# Tuning a minibinder against a RelE/ParE family protein

The target is a Bacteroides plasmid stabilization system protein of the RelE/ParE family.

Target sequence: MKIKTYPETTQELRKIAAFCKQQWSIEIAHRLIETYQRNKKRLSSNSYMAPIEPLLVNREYVYRGLLIHKYCKVIYRIDETAGIIYIVDVWDTRREPHEI

The binder is a helical minibinder of 94 residues.

Starting sequence: MSVSKEQIEYIKEVSEELKSGKISNDDGILKLLMAIYLVKDDEELYEKTLNESFDAIKNYPDFEEIIDKMISISESEEYKEFLREIKEKLKKLQ

A model of the two together, with the target as the first chain:
Amino acid sequence: MKIKTYPETTQELRKIAAFCKQQWSIEIAHRLIETYQRNKKRLSSNSYMAPIEPLLVNREYVYRGLLIHKYCKVIYRIDETAGIIYIVDVWDTRREPHEI
Amino acid sequence: MSVSKEQIEYIKEVSEELKSGKISNDDGILKLLMAIYLVKDDEELYEKTLNESFDAIKNYPDFEEIIDKMISISESEEYKEFLREIKEKLKKLQ
């Protein structure tokens, strides 16, 4: 399946990476981004790998949350008809989720 | 704001931080490398990000040393190849 990413995802990933850099190192921050890229590739071939996100039930779309790091969860939805996975957000699991 | 516009504004902010000395050359160049890597699968955005990042880096001759250091400590062969590719592209623009 094809992946499309919402703009908010890029911004949030940079914020989480900045936290990792400040807390530990720039190398750990780069590893987070590498892990994101690897898991995004896995989603394209295994779109149902993550569970339905319990914080987003009863929404217009079915959202799934893929935990890629202790501090980082990828929020996505599947459009089976279009053959597209939409990555709609990334959550910092240390903080309150922002609205989608 | 579009992903493309937001991405380019971020690169310009890092460039201003580098120019003003608010961040180290290491930190600024590595932030730019992360920004490029984040969009590596989006061909159009990748090329725009690459071009804007290279404009920001061109006056900092220690970029090759910084990239080589990052290659030497990386545990990922995929990431090492990305860094080598970026280093060669930067050298061609020198």

The site is mostly helical, mixing nonpolar target residues such as L13, I26 and I33 with charged ones such as R14, K21 and E34. All structures and changes in binding described here are computed predictions, not measurements.

Each trial alters the template, the best design so far. Residues belong to the binder unless marked as the target's.

## 1. V3K

Does binding get worse or better with V3K?

Prediction: Most likely neither. In helix 1, lysine rests against target P7 just as valine does, and its charge finds no partner. The template is unchanged.

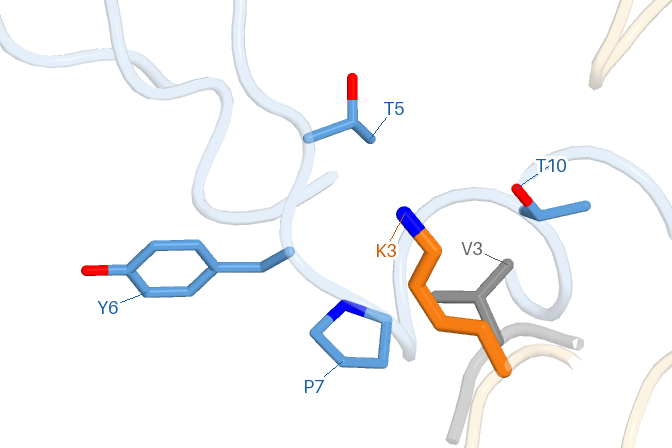
V3K beside target P7, with the old side chain gray, the new one orange and target residues blue. Each close-up shows one of several predicted models, with close polar atoms joined by dashes; some don't hold up in repeat predictions, and the text doesn't count them.

## 2. L30Y and E75D

Do L30Y and E75D reduce the binder's hold on the target?

Prediction: No, the hold is about the same. Tyrosine in helix 2 keeps leucine's contact with target I26 and adds target K21. Loop residue D75 forms a salt bridge with target R31, which E75 only grazes, but sits near the like-charged target E27. D27 and M34 lose packing, so gains and losses may cancel. Neither replacement is kept.

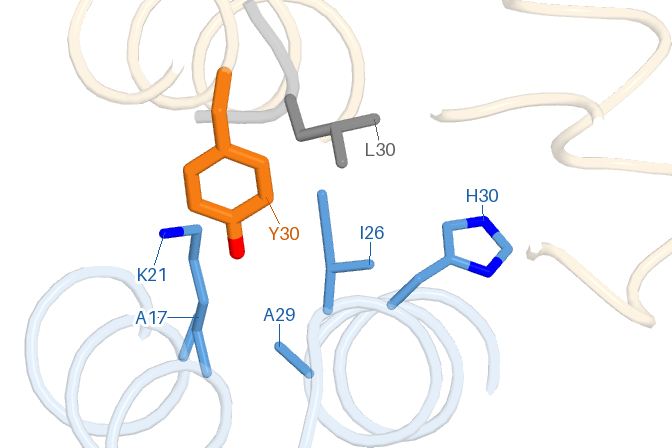
L30Y among target A17, K21, I26, A29 and H30.

## 3. Y79R

For binding, is Y79R an upgrade or a downgrade?

Prediction: A downgrade. Y79, in helix 5, lies against target H30 and hydrogen-bonds to it. The arginine variant cannot be placed reliably, but a flexible cation may be a poor substitute for that ring. Tyrosine stays.

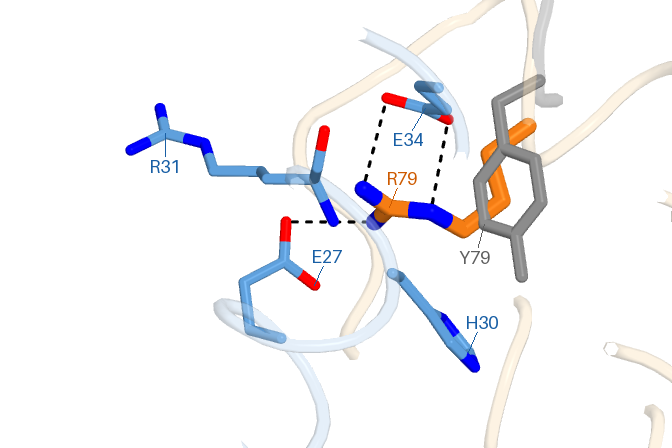
Y79R near target E27, H30, R31 and E34.

## 4. Y10W, D27I and E78W

Is binding worse or better with Y10W, D27I and E78W?

Prediction: Worse, most likely. In the template, Y10 leans on target R14, while D27 and E78 pair with target K21 and K41. The new contacts are uncertain, but neither isoleucine nor tryptophan can form those salt bridges. All three replacements are dropped.

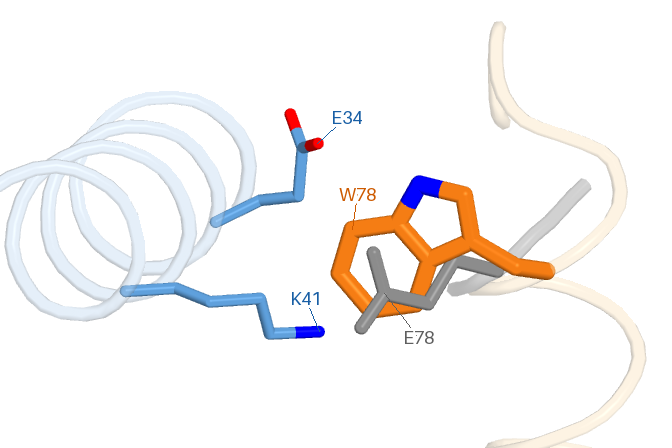
E78W laid onto the template's pose, near target E34 and K41.

## 5. D27Q

Does D27Q loosen the binder's hold?

Prediction: Yes, the hold is reduced. Glutamine is polar but lacks the charge that pairs this helix 2 aspartate with target K21. That suggests the salt bridge matters, although no dependable structure confirms it. D27 stays.

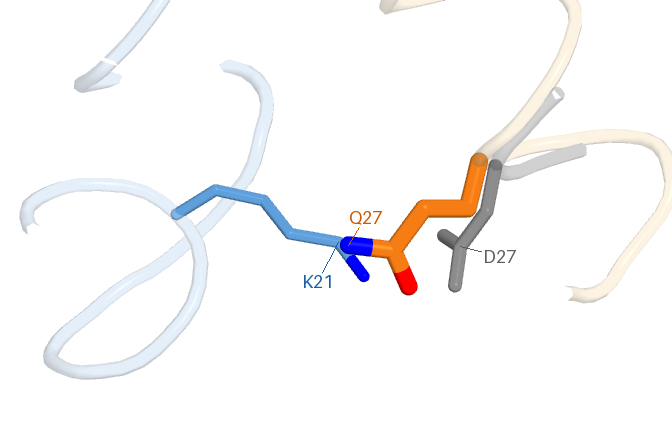
D27Q laid onto the template's pose, beside target K21.

## 6. K40E and Y79F

Are K40E and Y79F together an upgrade or a downgrade?

Prediction: A downgrade, so neither is kept. Loop residue K40 touches target Q37 and lies near target K41, so reversing its charge looks helpful. Phenylalanine, however, lacks the hydroxyl available for hydrogen bonding to target H30. With the variant's placement unclear, either replacement could be responsible.

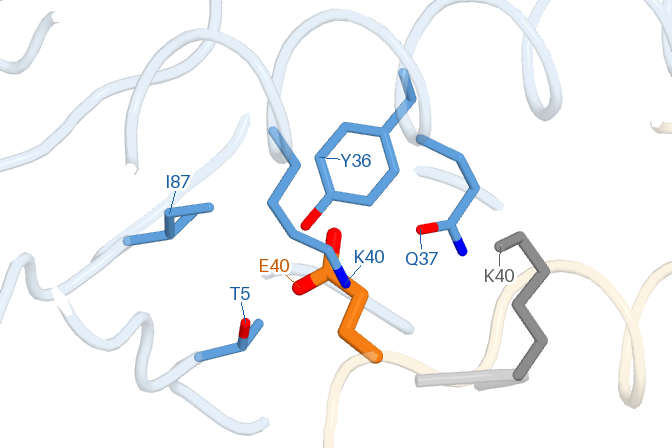
K40E laid onto the template's pose, near target Y36, Q37 and K40.

## 7. M34Y, L38E and E75D

Do M34Y, L38E and E75D make binding worse or better?

Prediction: Far worse, most likely. In helix 2, M34 meets target A29 and H30, and L38 nestles among target T10, L13, I33 and Y36. E75 only brushes target R31. Burying a charge at position 38 is a plausible cost, as is crowding at 34, but the new contacts are unresolved. The template stands.

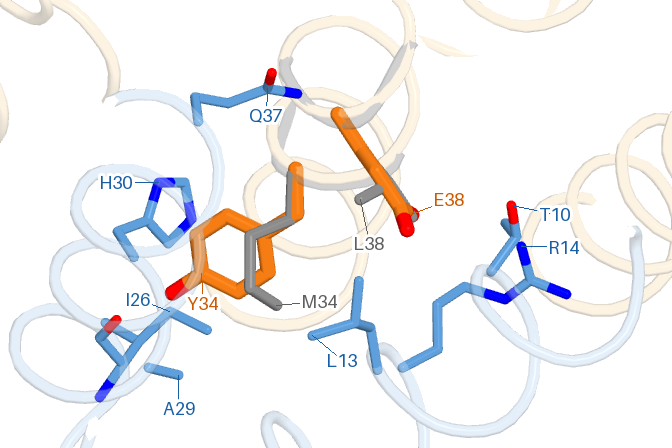
L38E and M34Y laid onto the template's pose, near target T10, L13, A29 and H30.

## 8. S15N, M34I and M70I

Do S15N, M34I and M70I weaken the hold?

Prediction: No, it is essentially unaffected. Position 15 makes no lasting contact either way. I34 keeps target H30 and trades target A29 for I33, while I70, like methionine, touches target H30. These nonpolar swaps appear tolerated, but nothing is carried forward.

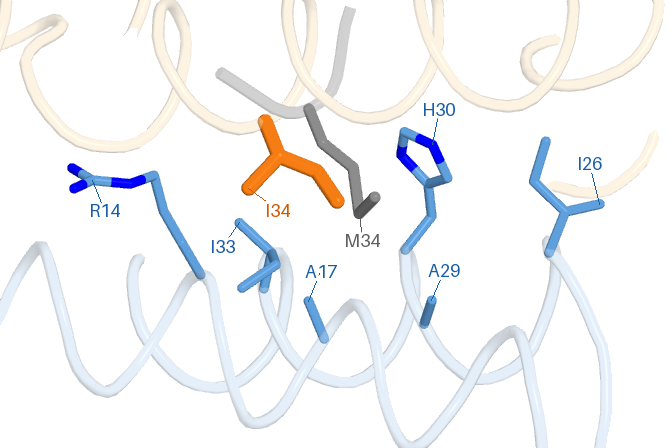
M34I among target A29, H30 and I33.

## 9. V3M and E6A

Is the variant with V3M and E6A an upgrade or a downgrade?

Prediction: Neither; a sideways move. Methionine reaches target T5 as well as P7. Alanine gives up the salt bridge to target R14 and most contact with target Q11. One change may offset the other, and the template stays.

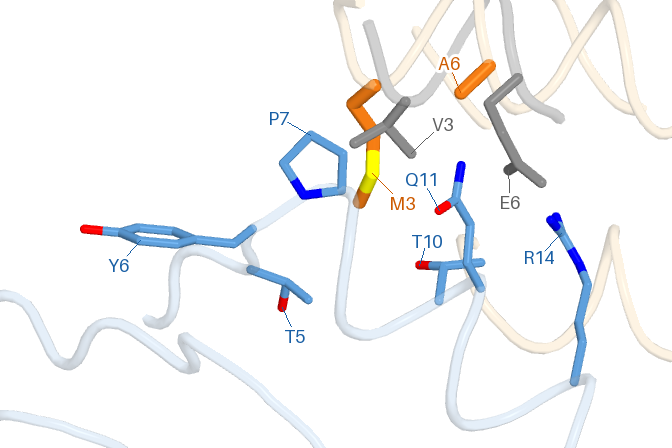
V3M and E6A near target T5, P7, Q11 and R14.

## 10. E6H, K40H and Y79L

Does binding get worse or better with E6H, K40H and Y79L?

Prediction: Worse, most likely. The replacements remove the acid paired with target R14, the lysine against target Q37 and the ring on target H30. No trustworthy arrangement emerges to show which matters, and none is kept.

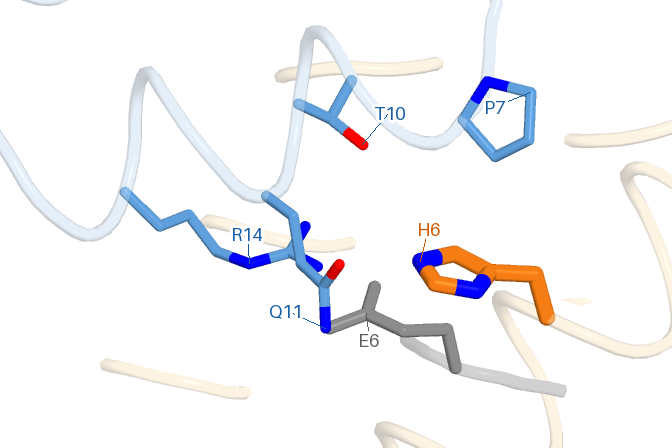
E6H near target P7, T10, Q11 and R14.

## 11. M34V and Y79F

Do M34V and Y79F reduce the binder's grip?

Prediction: Yes, and both are discarded. The new geometry is uncertain, but valine has less reach than the methionine touching target A29 and H30. Y79F also appears in trial 6, hinting that the hydroxyl helps, though neither trial isolates it.

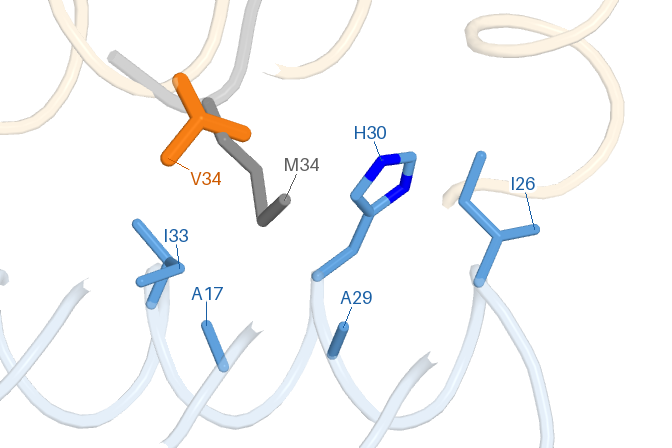
M34V among target A17, A29, H30 and I33.

## 12. L38F

For binding, is L38F a step up or down?

Prediction: A step down, so leucine stays. Phenylalanine is also hydrophobic, but its rigid ring may not fit among target T10, L13, I33 and Y36. This is an inference, since the variant has no reliable pose.

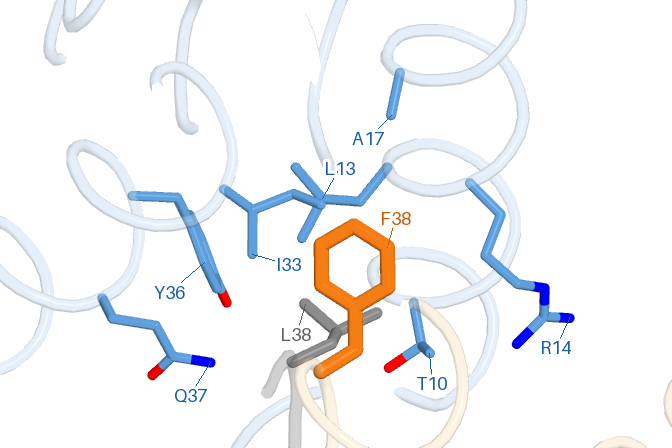
L38F among target T10, L13, I33 and Y36.

## 13. V3E, E6Y and M34L

Is binding worse or better with V3E, E6Y and M34L?

Prediction: Worse, most likely. A charge replaces the valine on target P7, the salt bridge to target R14 becomes impossible, and the side chain against target A29 and H30 changes shape. Without a clear pose, the cause remains open. The template is retained.

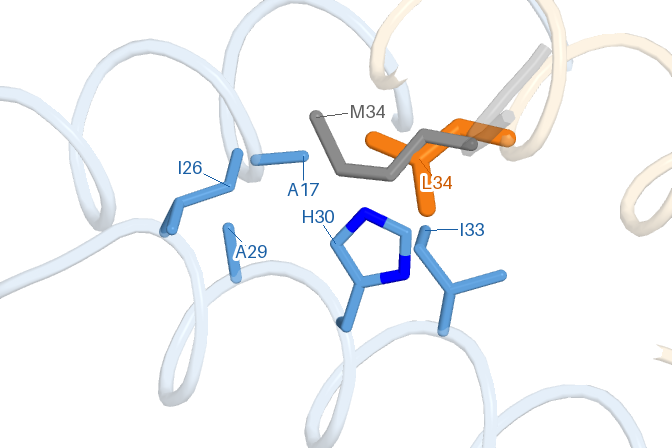
M34L among target A17, A29, H30 and I33.

## 14. L30F

Does L30F reduce how well the binder holds on?

Prediction: No, the hold becomes firmer. Leucine packs against target I26, whereas phenylalanine spreads across target A17, K21, I26 and A29. Nearby, M70 and I73 gain contact with target I26, and D26 pairs with target K21.

A flat nonpolar ring seems to suit these alanines, the isoleucine and the lysine's carbon chain. Tyrosine brings no gain in trial 2, perhaps because of its hydroxyl or the accompanying E75D. L30F joins the template.

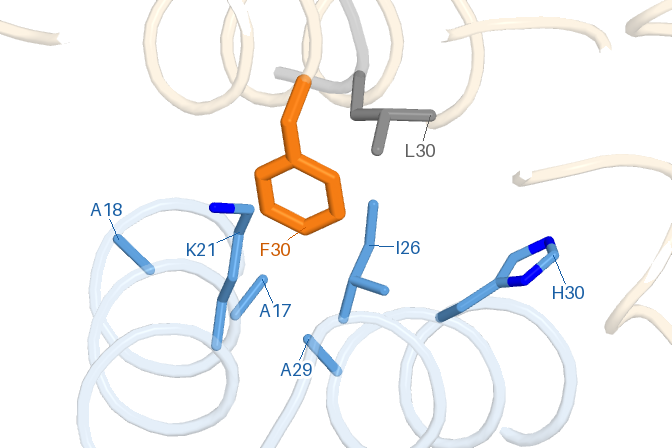
L30F among target A17, K21, I26 and A29.

## 15. E6Q, Y10Q and D41Q

Are E6Q, Y10Q and D41Q an upgrade or a downgrade?

Prediction: A large downgrade. Target R14 has both the charge of E6 and the ring of Y10 as partners, while D41 only skims target Q37 and K40. Removing both partners may be costly, though the glutamines cannot be placed with confidence. None is kept.

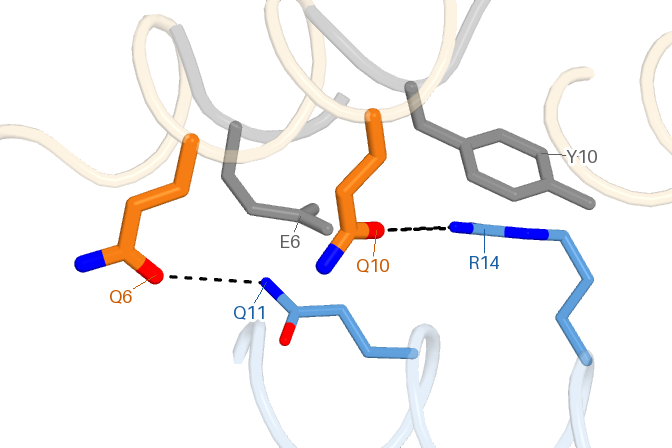
Y10Q and E6Q beside target Q11 and R14.

## 16. Y37R and T49S

Does binding get worse or better with Y37R and T49S?

Prediction: Far better, most likely. In helix 2, Y37 rests on target I33, with a backbone hydrogen bond to target Q37. Arginine lies along target H30, I33 and E34, hydrogen-bonding to the histidine and bringing positive charge near the glutamate.

Position 49, in helix 3, has no steady contact before or after, so arginine is the likelier cause, though it is not tested alone. Both replacements enter the template.

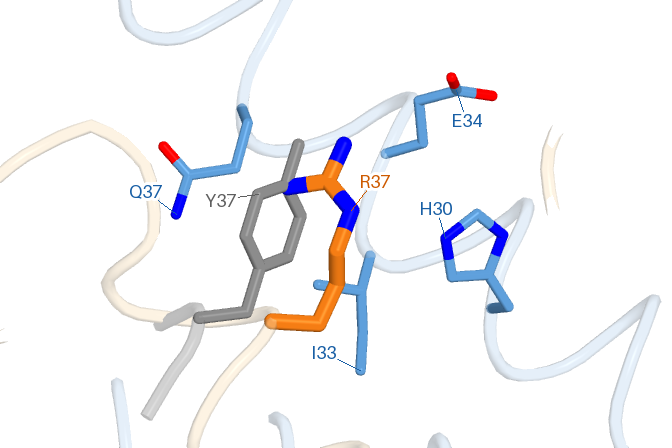
Y37R near target H30, I33, E34 and Q37.

## 17. D41T, S74N and Y79E

Do D41T, S74N and Y79E weaken the hold?

Prediction: Yes, greatly. T41 loses the aspartate's salt bridge to target K40, and position 74 shifts its hydrogen bond from target E27 to H30. Y79 covers target I26, E27 and H30, whereas E79 meets target E34, where like charges may repel. Any of these could contribute, and none is kept.

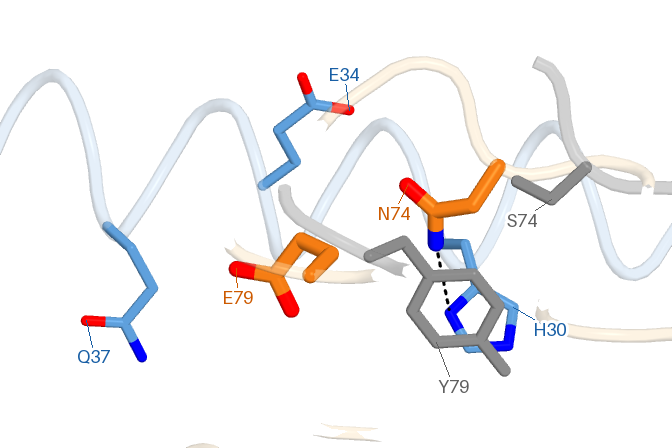
Y79E and S74N near target H30, E34 and Q37, with the old binder laid onto the new pose.

## 18. V3L, K5E and M34I

Are V3L, K5E and M34I an upgrade or a downgrade?

Prediction: An upgrade. L3 settles onto target P7 and T10, which valine only grazes in this template. I34 keeps target I33 and exchanges target A29 and H30 for R14 and A17. Position 5 has no stable contact either way.

M34I is also part of the neutral trial 8, so the gain may depend on its companions or the changed template. All three are carried forward.

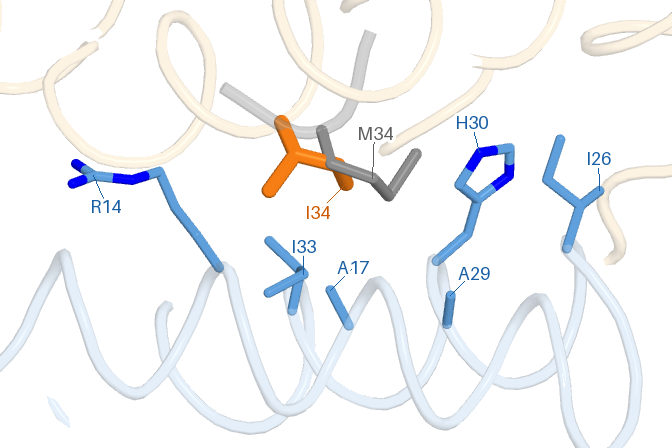
M34I among target R14, A17, A29, H30 and I33.

## 19. Y10F and R37F

Is binding worse or better with Y10F and R37F?

Prediction: Far worse, most likely. F10 still leans on target R14, as tyrosine does. F37 touches target I33 and Q37 but loses the salt bridge that R37 now makes with target E34. That loss is the likelier explanation, although Y10F may contribute. Neither is kept.

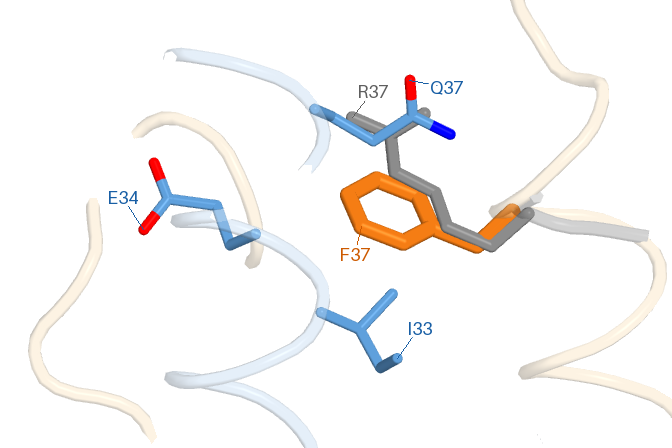
R37F near target I33, E34 and Q37.

## The resulting design

The best design comes from trial 18 and carries V3L, K5E, L30F, M34I, Y37R and T49S. It is predicted to bind far better than the starting design, with a confidently modelled interface.

Final sequence: MSLSEEQIEYIKEVSEELKSGKISNDDGIFKLLIAIRLVKDDEELYEKSLNESFDAIKNYPDFEEIIDKMISISESEEYKEFLREIKEKLKKLQ

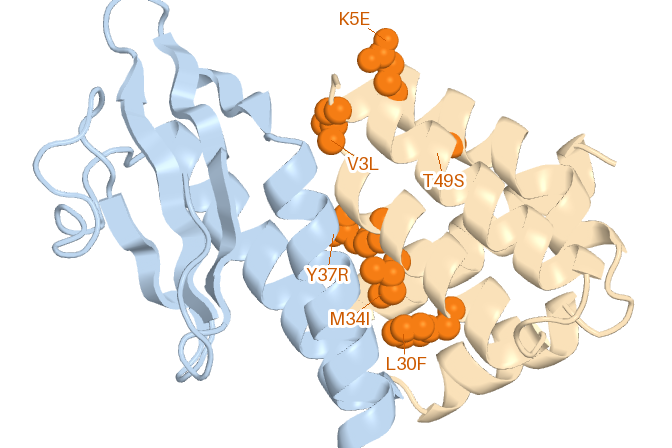
The whole final complex, with the target pale blue, the binder pale orange and side chains that differ from the start as orange spheres.

## What this target wants

The predictions favor a nonpolar center on binder helix 2. Phenylalanine at 30 covers target A17, K21, I26 and A29, and leucine at 38 fits among target T10, L13, I33 and Y36. Isoleucine works at 34, as does leucine at 3 in helix 1, though neither is tested alone.

Around that center, they favor complementary charges: R37 with target E34, D27 with target K21, E6 with target R14 and D41 with target K40. Only D27 is probed by a single replacement. Tyrosines at 10 and 79 add rings against target R14 and H30, respectively.

The predictions argue against putting phenylalanine, and probably a charge, at 38, neutralizing D27, or stripping target R14 of both E6 and Y10. They also lean against an aromatic ring in place of R37, and every variant that replaces Y79 is predicted to bind worse.